A binder at this site has to cover exposed hydrocarbon while accommodating the charged side chains and loop backbone around it, which are costly to strip of water. The target is an NlpC/P60 domain-containing protein from Streptosporangiales, possibly a single domain of it, and the binder is a nanobody. All structures and binding outcomes here are computed, and none has been tested by experiment.

Target sequence: MRGTPYSWGGGGPDGPSFGIGRGAGTRGFDCSGLAEYAWSRAGARIGGDTSAQWNAGVHVPRSQIRPGDLIFFASNPANPATIHHVGIAIDATRMVHAPFTGSTVRVDTWAGVPSREREFIGIVRPA

Starting nanobody: EVQLVESGGGVVQPGGSLRLSCVASRIDFSTHVFAWYRQTPGNQRDWLATIITPEMTIYADSVKGRFTVSRDNAKNTVYLQMNSLRPEDTALYYCRDETTDYWGQGTLVTVSS

The predicted pose of the binder on its target:
């Protein structure tokens, strides 16, 4: 195992934690818990779920992405209520994220990957 | 139980450098999140830096650009490279396993001319 485990409902302002449901036995992060921890250290309160985080700052154009920005993915990119995933930008094409149960926190390229491009809905820069 | 042992502290002149080490045992090191803190007498411990992955490190504004956190999974060790040290960096430095909320005993850094 390499990297902090994904845990459904895991993570928060104070670090990795036990999740809920299928995540109850695992200390780790889900996607929004990782983002919440990272930004709490930077002094911003962005909320504990993707819905709160989508509304936690300024929406920026993709061409202006910079490290730390939150990248959101939705099953229907026309409808923010369908957001199911968030990552943290490290550059124009890559993010750090907690992807899904059974995985670990890791770096993935999302730009140019068909499934990610199809679901990309926007970028938030926390305030 | 988790054991964290810091080392590398000492006395250094302003502008100097030190590298702190934190050796962890009795954990699956590669899956844990680690951070460095420091404490001056009469004050709470101040967070300095966190390492989640080699690509995801986070720094307090007070040390950004001067301190670098890193990890070596093969040696179960977290490092704090401290450059351009100032007298106000004098403190007891702790590593913390953020995943299990365990602390080391600390290593003293003194910056004085």
């Amino acid at each position: 195992m390499r990297g902090t485990p994904y845990s459904w409902g895991g993570g928060g302002p104070d670090g990795p934690s036990f999740g809920i449901g299928r995540g109850a036995g695992t200390r780790g992060f889900d996607c929004s818990g990782l983002a919440e921890y990272a930004w709490s250290r930077a002094g911003a309160r962005i909320g504990g779920d993707t819905s709160a985080q989508w509304n936690a700052g300024v929406h920026v154009p993709r061409s202006q992405i910079r490290p730390g920005d939150l990248i959101f993915f939705a099953s229907n990119p026309a409808n923010p209520a369908t957001i199911h995933h968030v990552g943290i930008a490290i550059d124009a094409t890559r993010m750090v994220h907690a992807p899904f149960t059974g995985s670990t926190v890791r770096v993935d390229t999302w730009a140019g990957v068909p499934s990610r491009e199809r679901e990309f809905i926007g970028i938030v820069r926390p305030a | 139980e988790v054991q964290l042992v810091e080392s590398g502290g000492g006395v250094v002149q302003p502008g100097g450098s030190l590298r702190l080490s934190c050796v962890a045992s009795r954990i699956d090191f590669s899956t844990h999140v680690f951070a460095w803190y420091r404490q001056t007498p009469g004050n709470q411990r101040d967070w300095l830096a966190t390492i989640i992955t080699p690509e995801m490190t986070i720094y307090a504004d007070s040390v950004k650009g001067r301190f670098t956190v890193s990890r070596d999974n093969a040696k179960n060790t977290v490092y704090l490279q401290m450059n351009s040290l100032r007298p106000e960096d004098t403190a007891l430095y702790y590593c913390r396993d953020e995943t299990t909320d365990y602390w080391g005993q600390g290593t003293l850094v003194t910056v004085s001319s």

Numbering runs sequentially along each chain, without an antibody scheme. In the starting model, CDR1 lies along the target's N-terminal loop, and CDR3 reaches its Pro16 and Arg27. CDR2 covers the target's helical Leu34, Tyr37 and Ala38 and nearby strand residues, while the framework meets its Arg41. Each mutant is made from, and compared with, the best design so far, called the reference.

## Mutant 1: I58V

Set against the reference, the I58V mutant is predicted to bind less well. The binder's Ile58, in CDR2, rests against the target's Ala38, and with valine the complex cannot be modelled reliably. Valine is one carbon shorter and may not reach the helix as well.

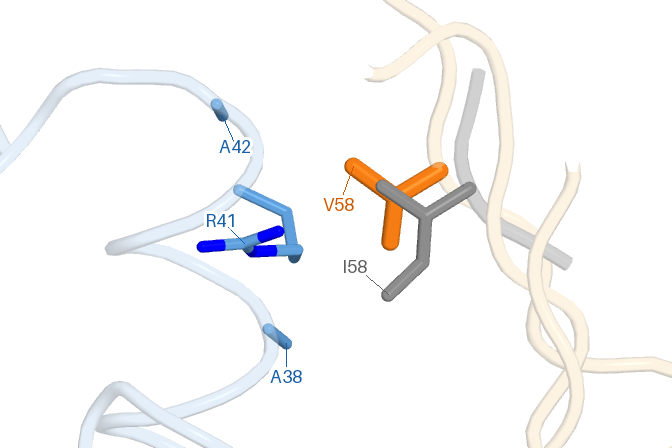
I58V beside the target's Ala38, Arg41 and Ala42, with the old side chain gray, the new one orange and target residues blue. Only one of the repeated predictions is pictured each time, with dashes for its possible hydrogen bonds; the text counts only contacts that most of the models share.

## Mutant 2: I52K

When I52K is introduced, the predicted complex is much weaker. Ile52 in CDR2 covers the target's Leu34 and Tyr37, whereas the lysine mutant finds no dependable binding position. A charge on this hydrophobic patch probably loses water without gaining a partner.

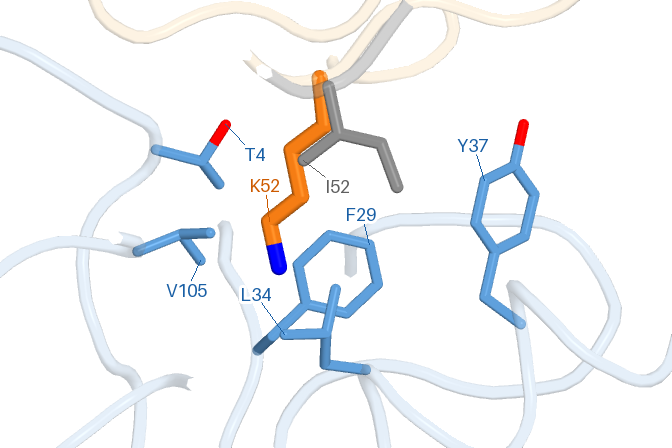
I52K laid onto the reference pose, near the target's Phe29, Leu34 and Tyr37.

## Mutant 3: T53E

In predicted binding, T53E is a large step backward. Thr53 in CDR2 touches the target's Val105, and glutamate leaves the docking uncertain. The longer, charged side chain may fit poorly where compact threonine sits.

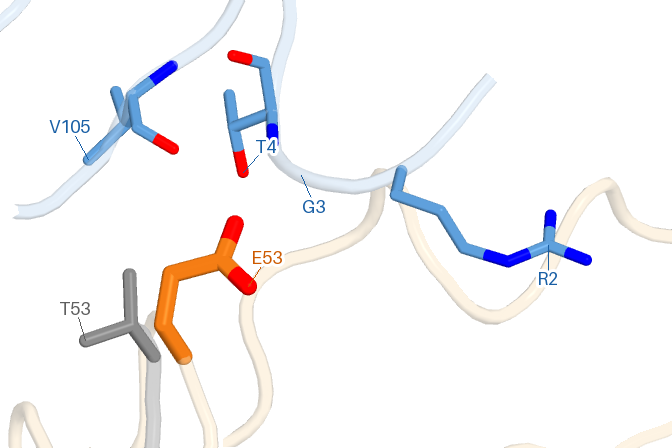
T53E laid onto the reference pose, near the target's Gly3, Thr4 and Val105.

## Mutant 4: T99E

Introduce T99E and the model gives a steep decline in binding. Thr99 in CDR3 nestles against the target's Pro16 and Arg27. Glutamate could in principle pair with that arginine, but no credible complex emerges, suggesting that fit matters more here than opposite charge.

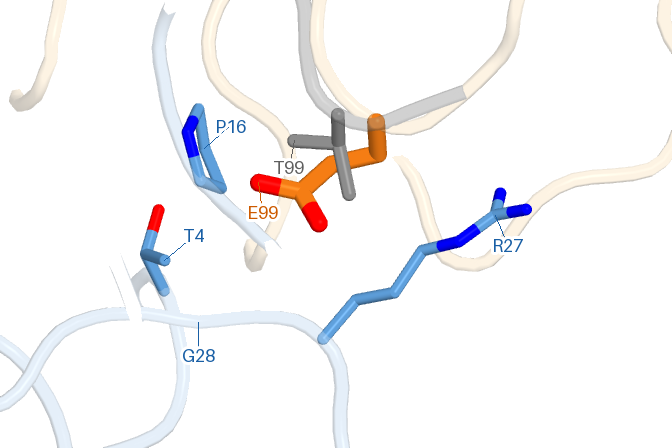
T99E laid onto the reference pose, near the target's Pro16 and Arg27.

## Mutant 5: E98G

The E98G mutant's computed binding is far inferior to the reference's. Glu98 in CDR3 hydrogen-bonds to the target's Tyr37 and forms a salt bridge with its Arg41. Glycine can do neither and may also loosen the loop, either of which could explain why the mutant fails to dock consistently.

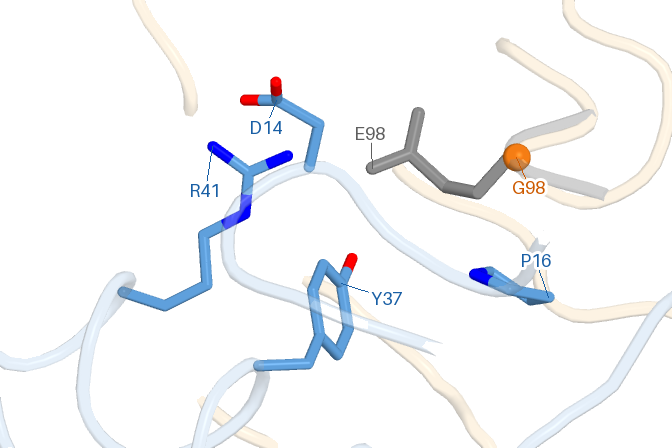
E98G laid onto the reference pose, near the target's Tyr37 and Arg41.

## Mutant 6: S30R

With S30R, the modelled complex is much weaker. Ser30 in CDR1 hydrogen-bonds to the target's Arg2 and to the backbone of its Met1, and pairs backbone to backbone with its Gly3. The mutant has no trustworthy placement, plausibly because arginine brings bulk and a like charge next to the target's Arg2.

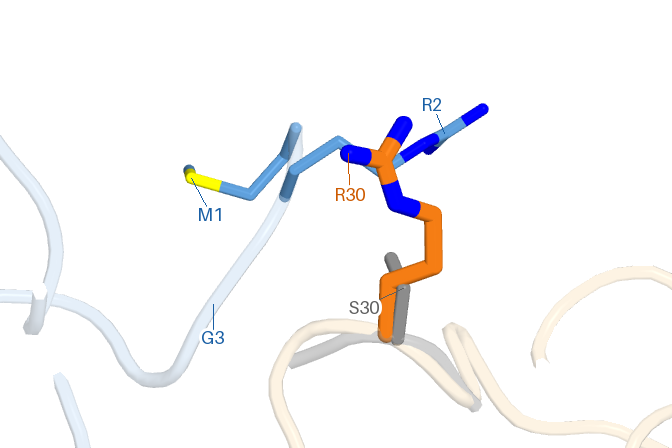
S30R laid onto the reference pose, near the target's Met1, Arg2 and Gly3.

## Mutant 7: T99S

T99S is a step backward in predicted binding. The binder's Thr99 leans on the target's Pro16 and Arg27, while serine makes only a backbone hydrogen bond with Arg27. The nanobody shifts, bringing its Met56 against the target's Ala38. These gains apparently do not repay the packing lost with threonine's methyl group.

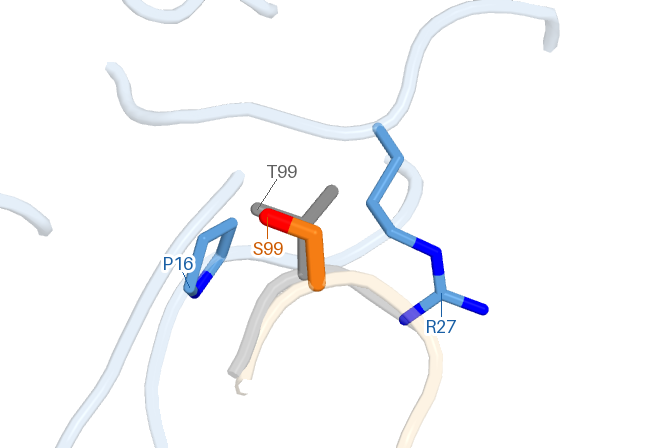
T99S beside the target's Pro16 and Arg27.

## Mutant 8: T100V

Introducing T100V brings a sharp drop in computed binding. Thr100 in CDR3 only grazes the target's Arg27, yet the similarly sized valine leaves the binding mode unresolved. The contacts do not explain this, though the hydroxyl may help shape the loop.

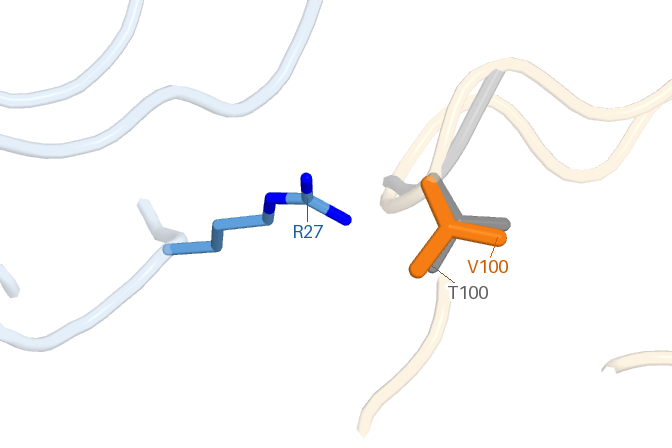
T100V laid onto the reference pose, near the target's Arg27.

## Mutant 9: T53P

Compared with the reference, T53P is expected to bind far less well. The binder's Thr53 meets the target's Val105, and no convincing complex forms with proline. Proline restricts the backbone and removes its amide hydrogen. Since glutamate also fares badly, threonine may matter for the local shape of CDR2.

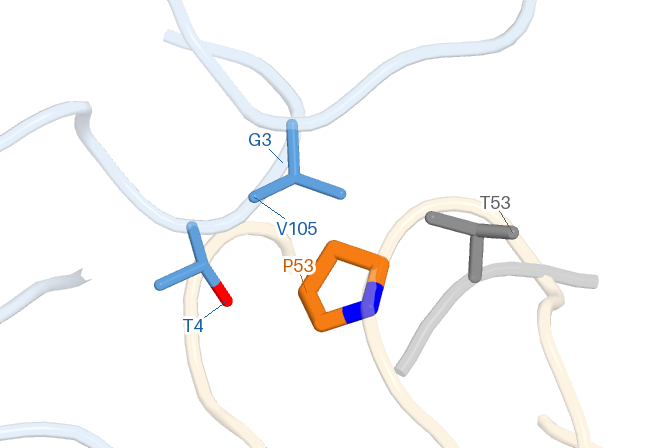
T53P laid onto the reference pose, near the target's Gly3, Thr4 and Val105.

## Mutant 10: D101K

When D101K is introduced, the predicted complex is tighter. Asp101 in CDR3 has no lasting contact with the target. Lysine lies along the target's Asp14 and hydrogen-bonds to the backbone of Asp14 and Pro16, while the binder's Arg96 gains a salt bridge to Asp14. A long, positive hydrogen-bond donor seems to suit this loop's carbonyls and acidic side chain. D101K is carried into the reference.

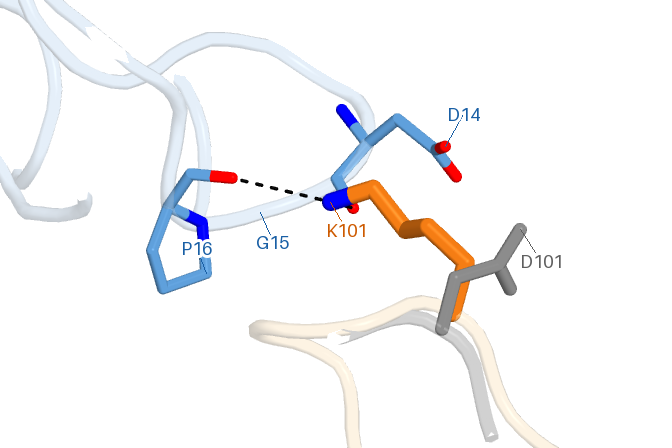
D101K beside the target's Asp14, Gly15 and Pro16.

## Mutant 11: E98P

For modelled binding, E98P is a major setback. The binder's Glu98 touches and hydrogen-bonds to the target's Tyr37 and pairs with its Arg41, while the proline mutant cannot be placed with any certainty. Proline and glycine have opposite effects on flexibility, so their shared loss of the glutamate side chain is the simpler explanation.

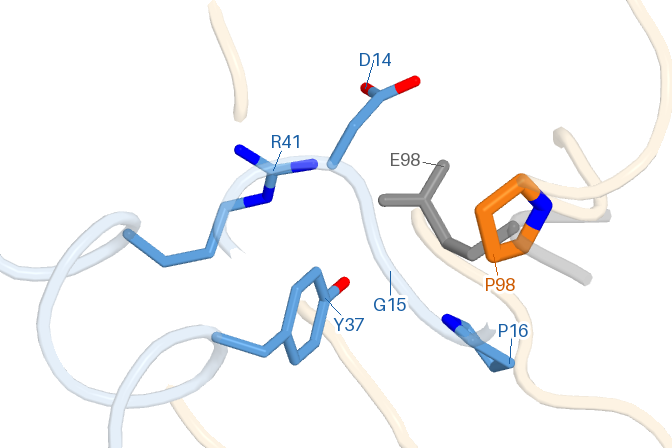
E98P laid onto the reference pose, near the target's Pro16, Tyr37 and Arg41.

## Mutant 12: I58L

Introduce I58L and predicted binding improves. In the current reference, the binder's Ile58 contacts the target's Ala38 and Arg41, and leucine also reaches the target's Tyr37. Branching farther from the backbone probably fits the helix better, consistent with the shorter valine's poor showing. Around the target's Arg41, both the salt bridge from the binder's Glu98 and the close like charge of its Arg96 disappear. The reference now carries D101K and I58L.

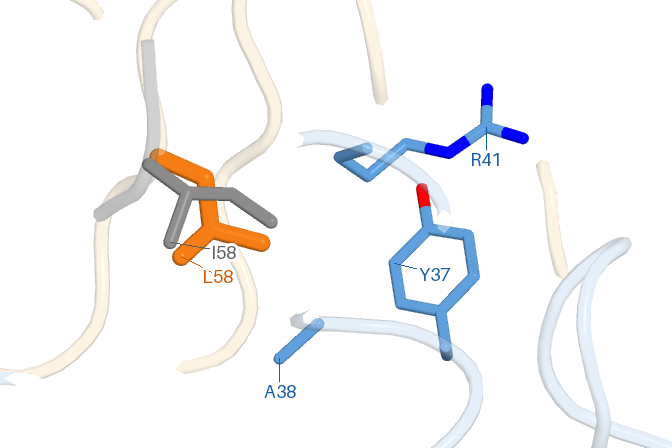
I58L beside the target's Tyr37, Ala38 and Arg41.

## Mutant 13: L58D

The L58D mutant's predicted binding falls far below the reference's. The binder's Leu58 spans the target's Tyr37, Ala38 and Arg41, and aspartate yields no reliable complex. Even with an arginine nearby, this position appears to need nonpolar reach.

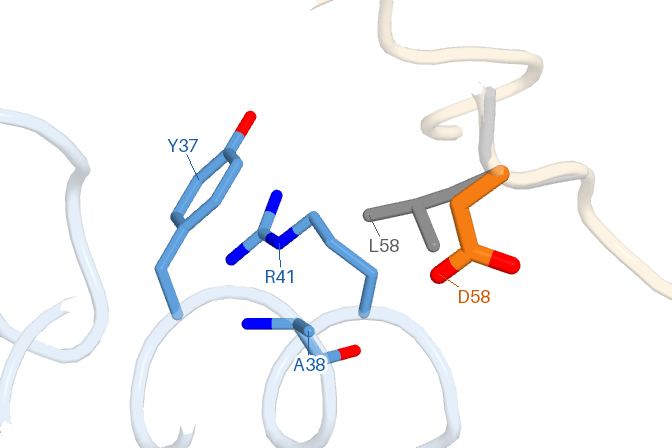
L58D laid onto the reference pose, near the target's Tyr37, Ala38 and Arg41.

## Mutant 14: E98R

With E98R in place, the computed complex is much weaker. The binder's Glu98 still touches and hydrogen-bonds to the target's Tyr37, whereas the arginine mutant does not settle on the target. Repulsion from the target's Arg41 may contribute, but losing glutamate's fit to the tyrosine would account for glycine and proline too.

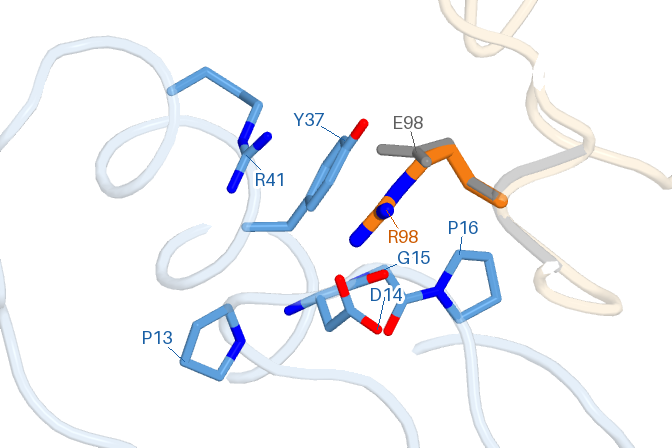
E98R laid onto the reference pose, near the target's Asp14, Tyr37 and Arg41.

## Mutant 15: K101D

In predicted binding, K101D loses ground to the reference. The binder's Lys101 hydrogen-bonds to the backbone of the target's Asp14 and Pro16, and restoring aspartate leaves no persistent contact. The reversion suggests that lysine's benefit holds with the binder's Leu58 present.

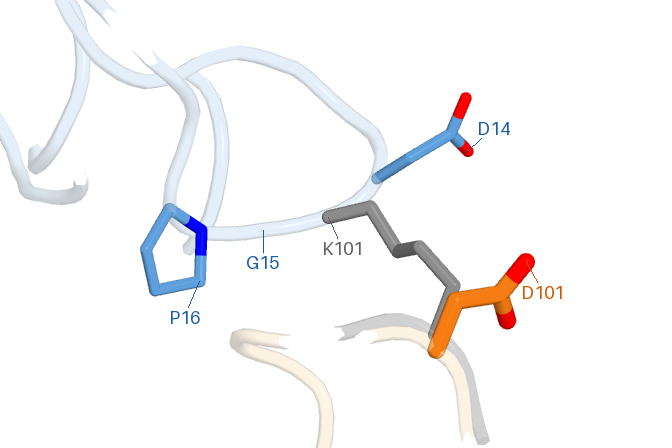
K101D beside the target's Asp14, Gly15 and Pro16.

## Mutant 16: R96V

Introducing R96V lowers modelled binding. Arg96 in CDR3 forms a salt bridge with the target's Asp14, while valine stays out of steady contact. The binder's Lys101 also loses its bond to the target's Pro16, and its Asp28 loses a salt bridge to the target's Arg2, though its Ser30 regains backbone pairing with the target's Gly3. The arginine may both hold Asp14 and help position the lysine.

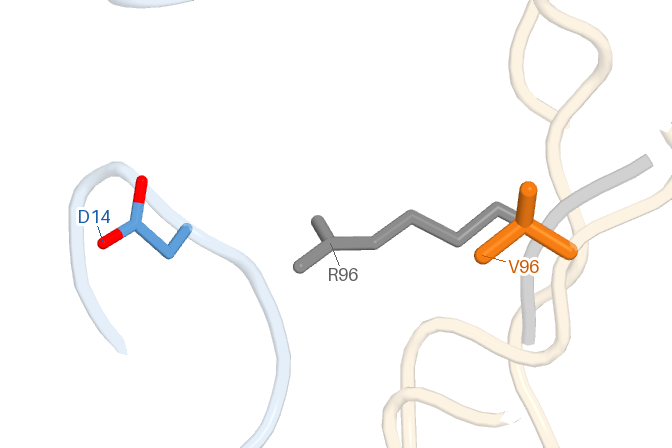
R96V near the target's Asp14.

## Mutant 17: T99Q

Against the reference, T99Q is predicted to bind far less well. Glutamine contacts the target's Pro16 and Arg27 just as the binder's Thr99 does, but the binder's Lys101 loses its hydrogen bond to the Pro16 backbone. That hardly explains so large a drop. Together with serine and glutamate, it suggests that threonine's compact, branched shape matters.

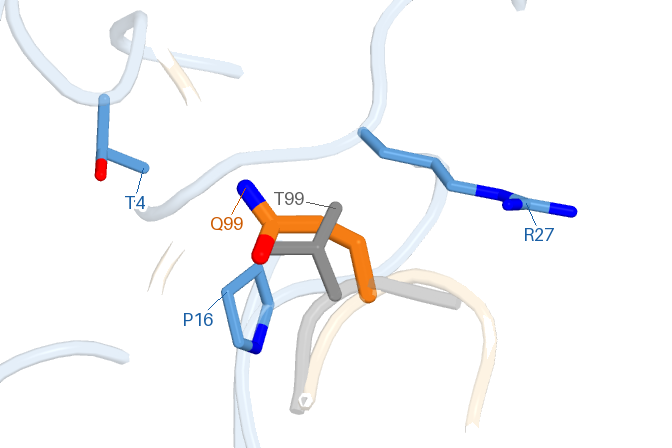
T99Q beside the target's Thr4, Pro16 and Arg27.

## Mutant 18: T31N

When T31N is introduced, the predicted complex is much weaker. Thr31 in CDR1 lies against the target's Gly3 and makes a backbone hydrogen bond with its Thr4, while asparagine merely brushes its Thr104. The binder's Thr53 and Met56 also leave the target's Val105 and Leu34, respectively, although its Glu98 regains the salt bridge to the target's Arg41. The edit seems to unseat CDR1 and CDR2 together.

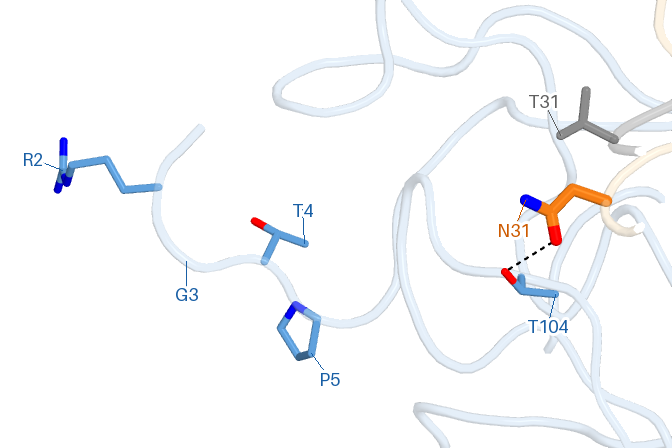
T31N among the target's Gly3, Thr4, Pro5 and Thr104.

## Mutant 19: V33L

In predicted binding, V33L is a large improvement over the reference. Val33 in CDR1 contacts the target's Thr4 and Pro16. Leucine leaves Thr4, keeps Pro16 and reaches the target's Phe29 and Tyr37, probably filling hydrophobic space that valine leaves open.

The binder's Thr31 trades the target's Gly3 and Thr4 for Pro5, and its Ser30 regains backbone pairing with Gly3. In CDR2, Glu55 picks up the target's Ile90, while Thr53 leaves the target's Val105. V33L joins the reference.

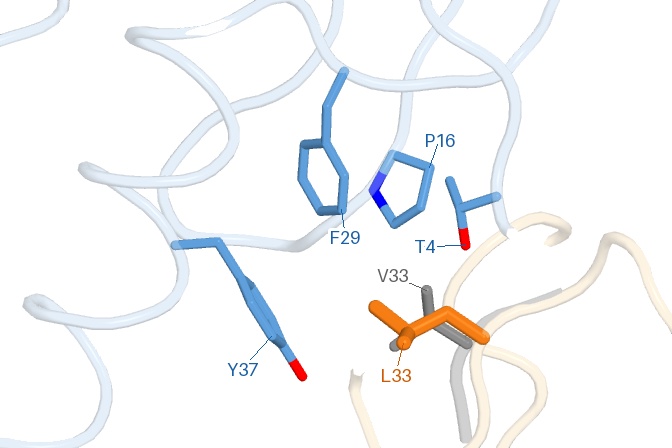
V33L beside the target's Thr4, Pro16, Phe29 and Tyr37.

## The resulting design

The best design overall combines V33L, I58L and D101K. It is predicted to bind far better than the starting nanobody, and its interface is modelled with confidence.

Final nanobody: EVQLVESGGGVVQPGGSLRLSCVASRIDFSTHLFAWYRQTPGNQRDWLATIITPEMTLYADSVKGRFTVSRDNAKNTVYLQMNSLRPEDTALYYCRDETTKYWGQGTLVTVSS

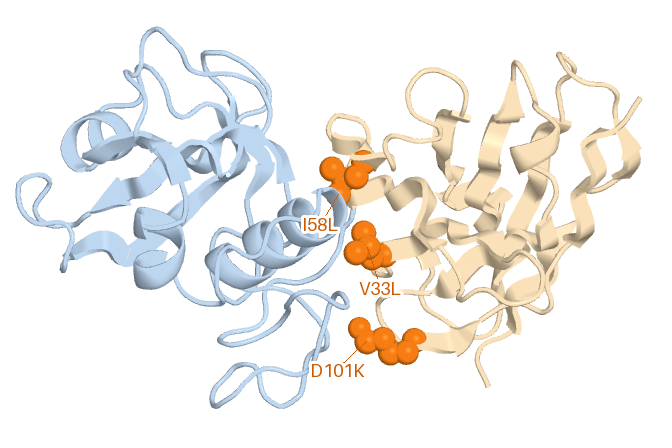
The whole final complex, with the target pale blue, the binder pale orange and the side chains that differ from the start as orange spheres.

## What the target wants

The predictions favor nonpolar side chains with enough reach around the target's helix. The binder's Leu33 meets the target's Pro16, Phe29 and Tyr37, its Ile52 covers Leu34 and Tyr37, and its Leu58 sits against Ala38 and Arg41. Avoid charge at binder positions 52 and 58, and shortening at 33 and 58.

In CDR3, they favor the positive Arg96 and Lys101, which both form salt bridges with the target's Asp14 in the final model. The binder's Glu98 is worth keeping: its hydrogen bond to the target's Tyr37 persists, while its salt bridge to Arg41 comes and goes. The binder's Thr50, Glu55, Met56 and framework Tyr37 and Trp47 also make contacts but are untested.

The models also prefer the binder's small hydroxyl residues Ser30, Thr31, Thr53, Thr99 and Thr100 to every replacement tried, even where direct contact is slight or absent. Avoid enlarging them, placing proline at binder position 53 or 98, or adding an acid merely because a target arginine is close.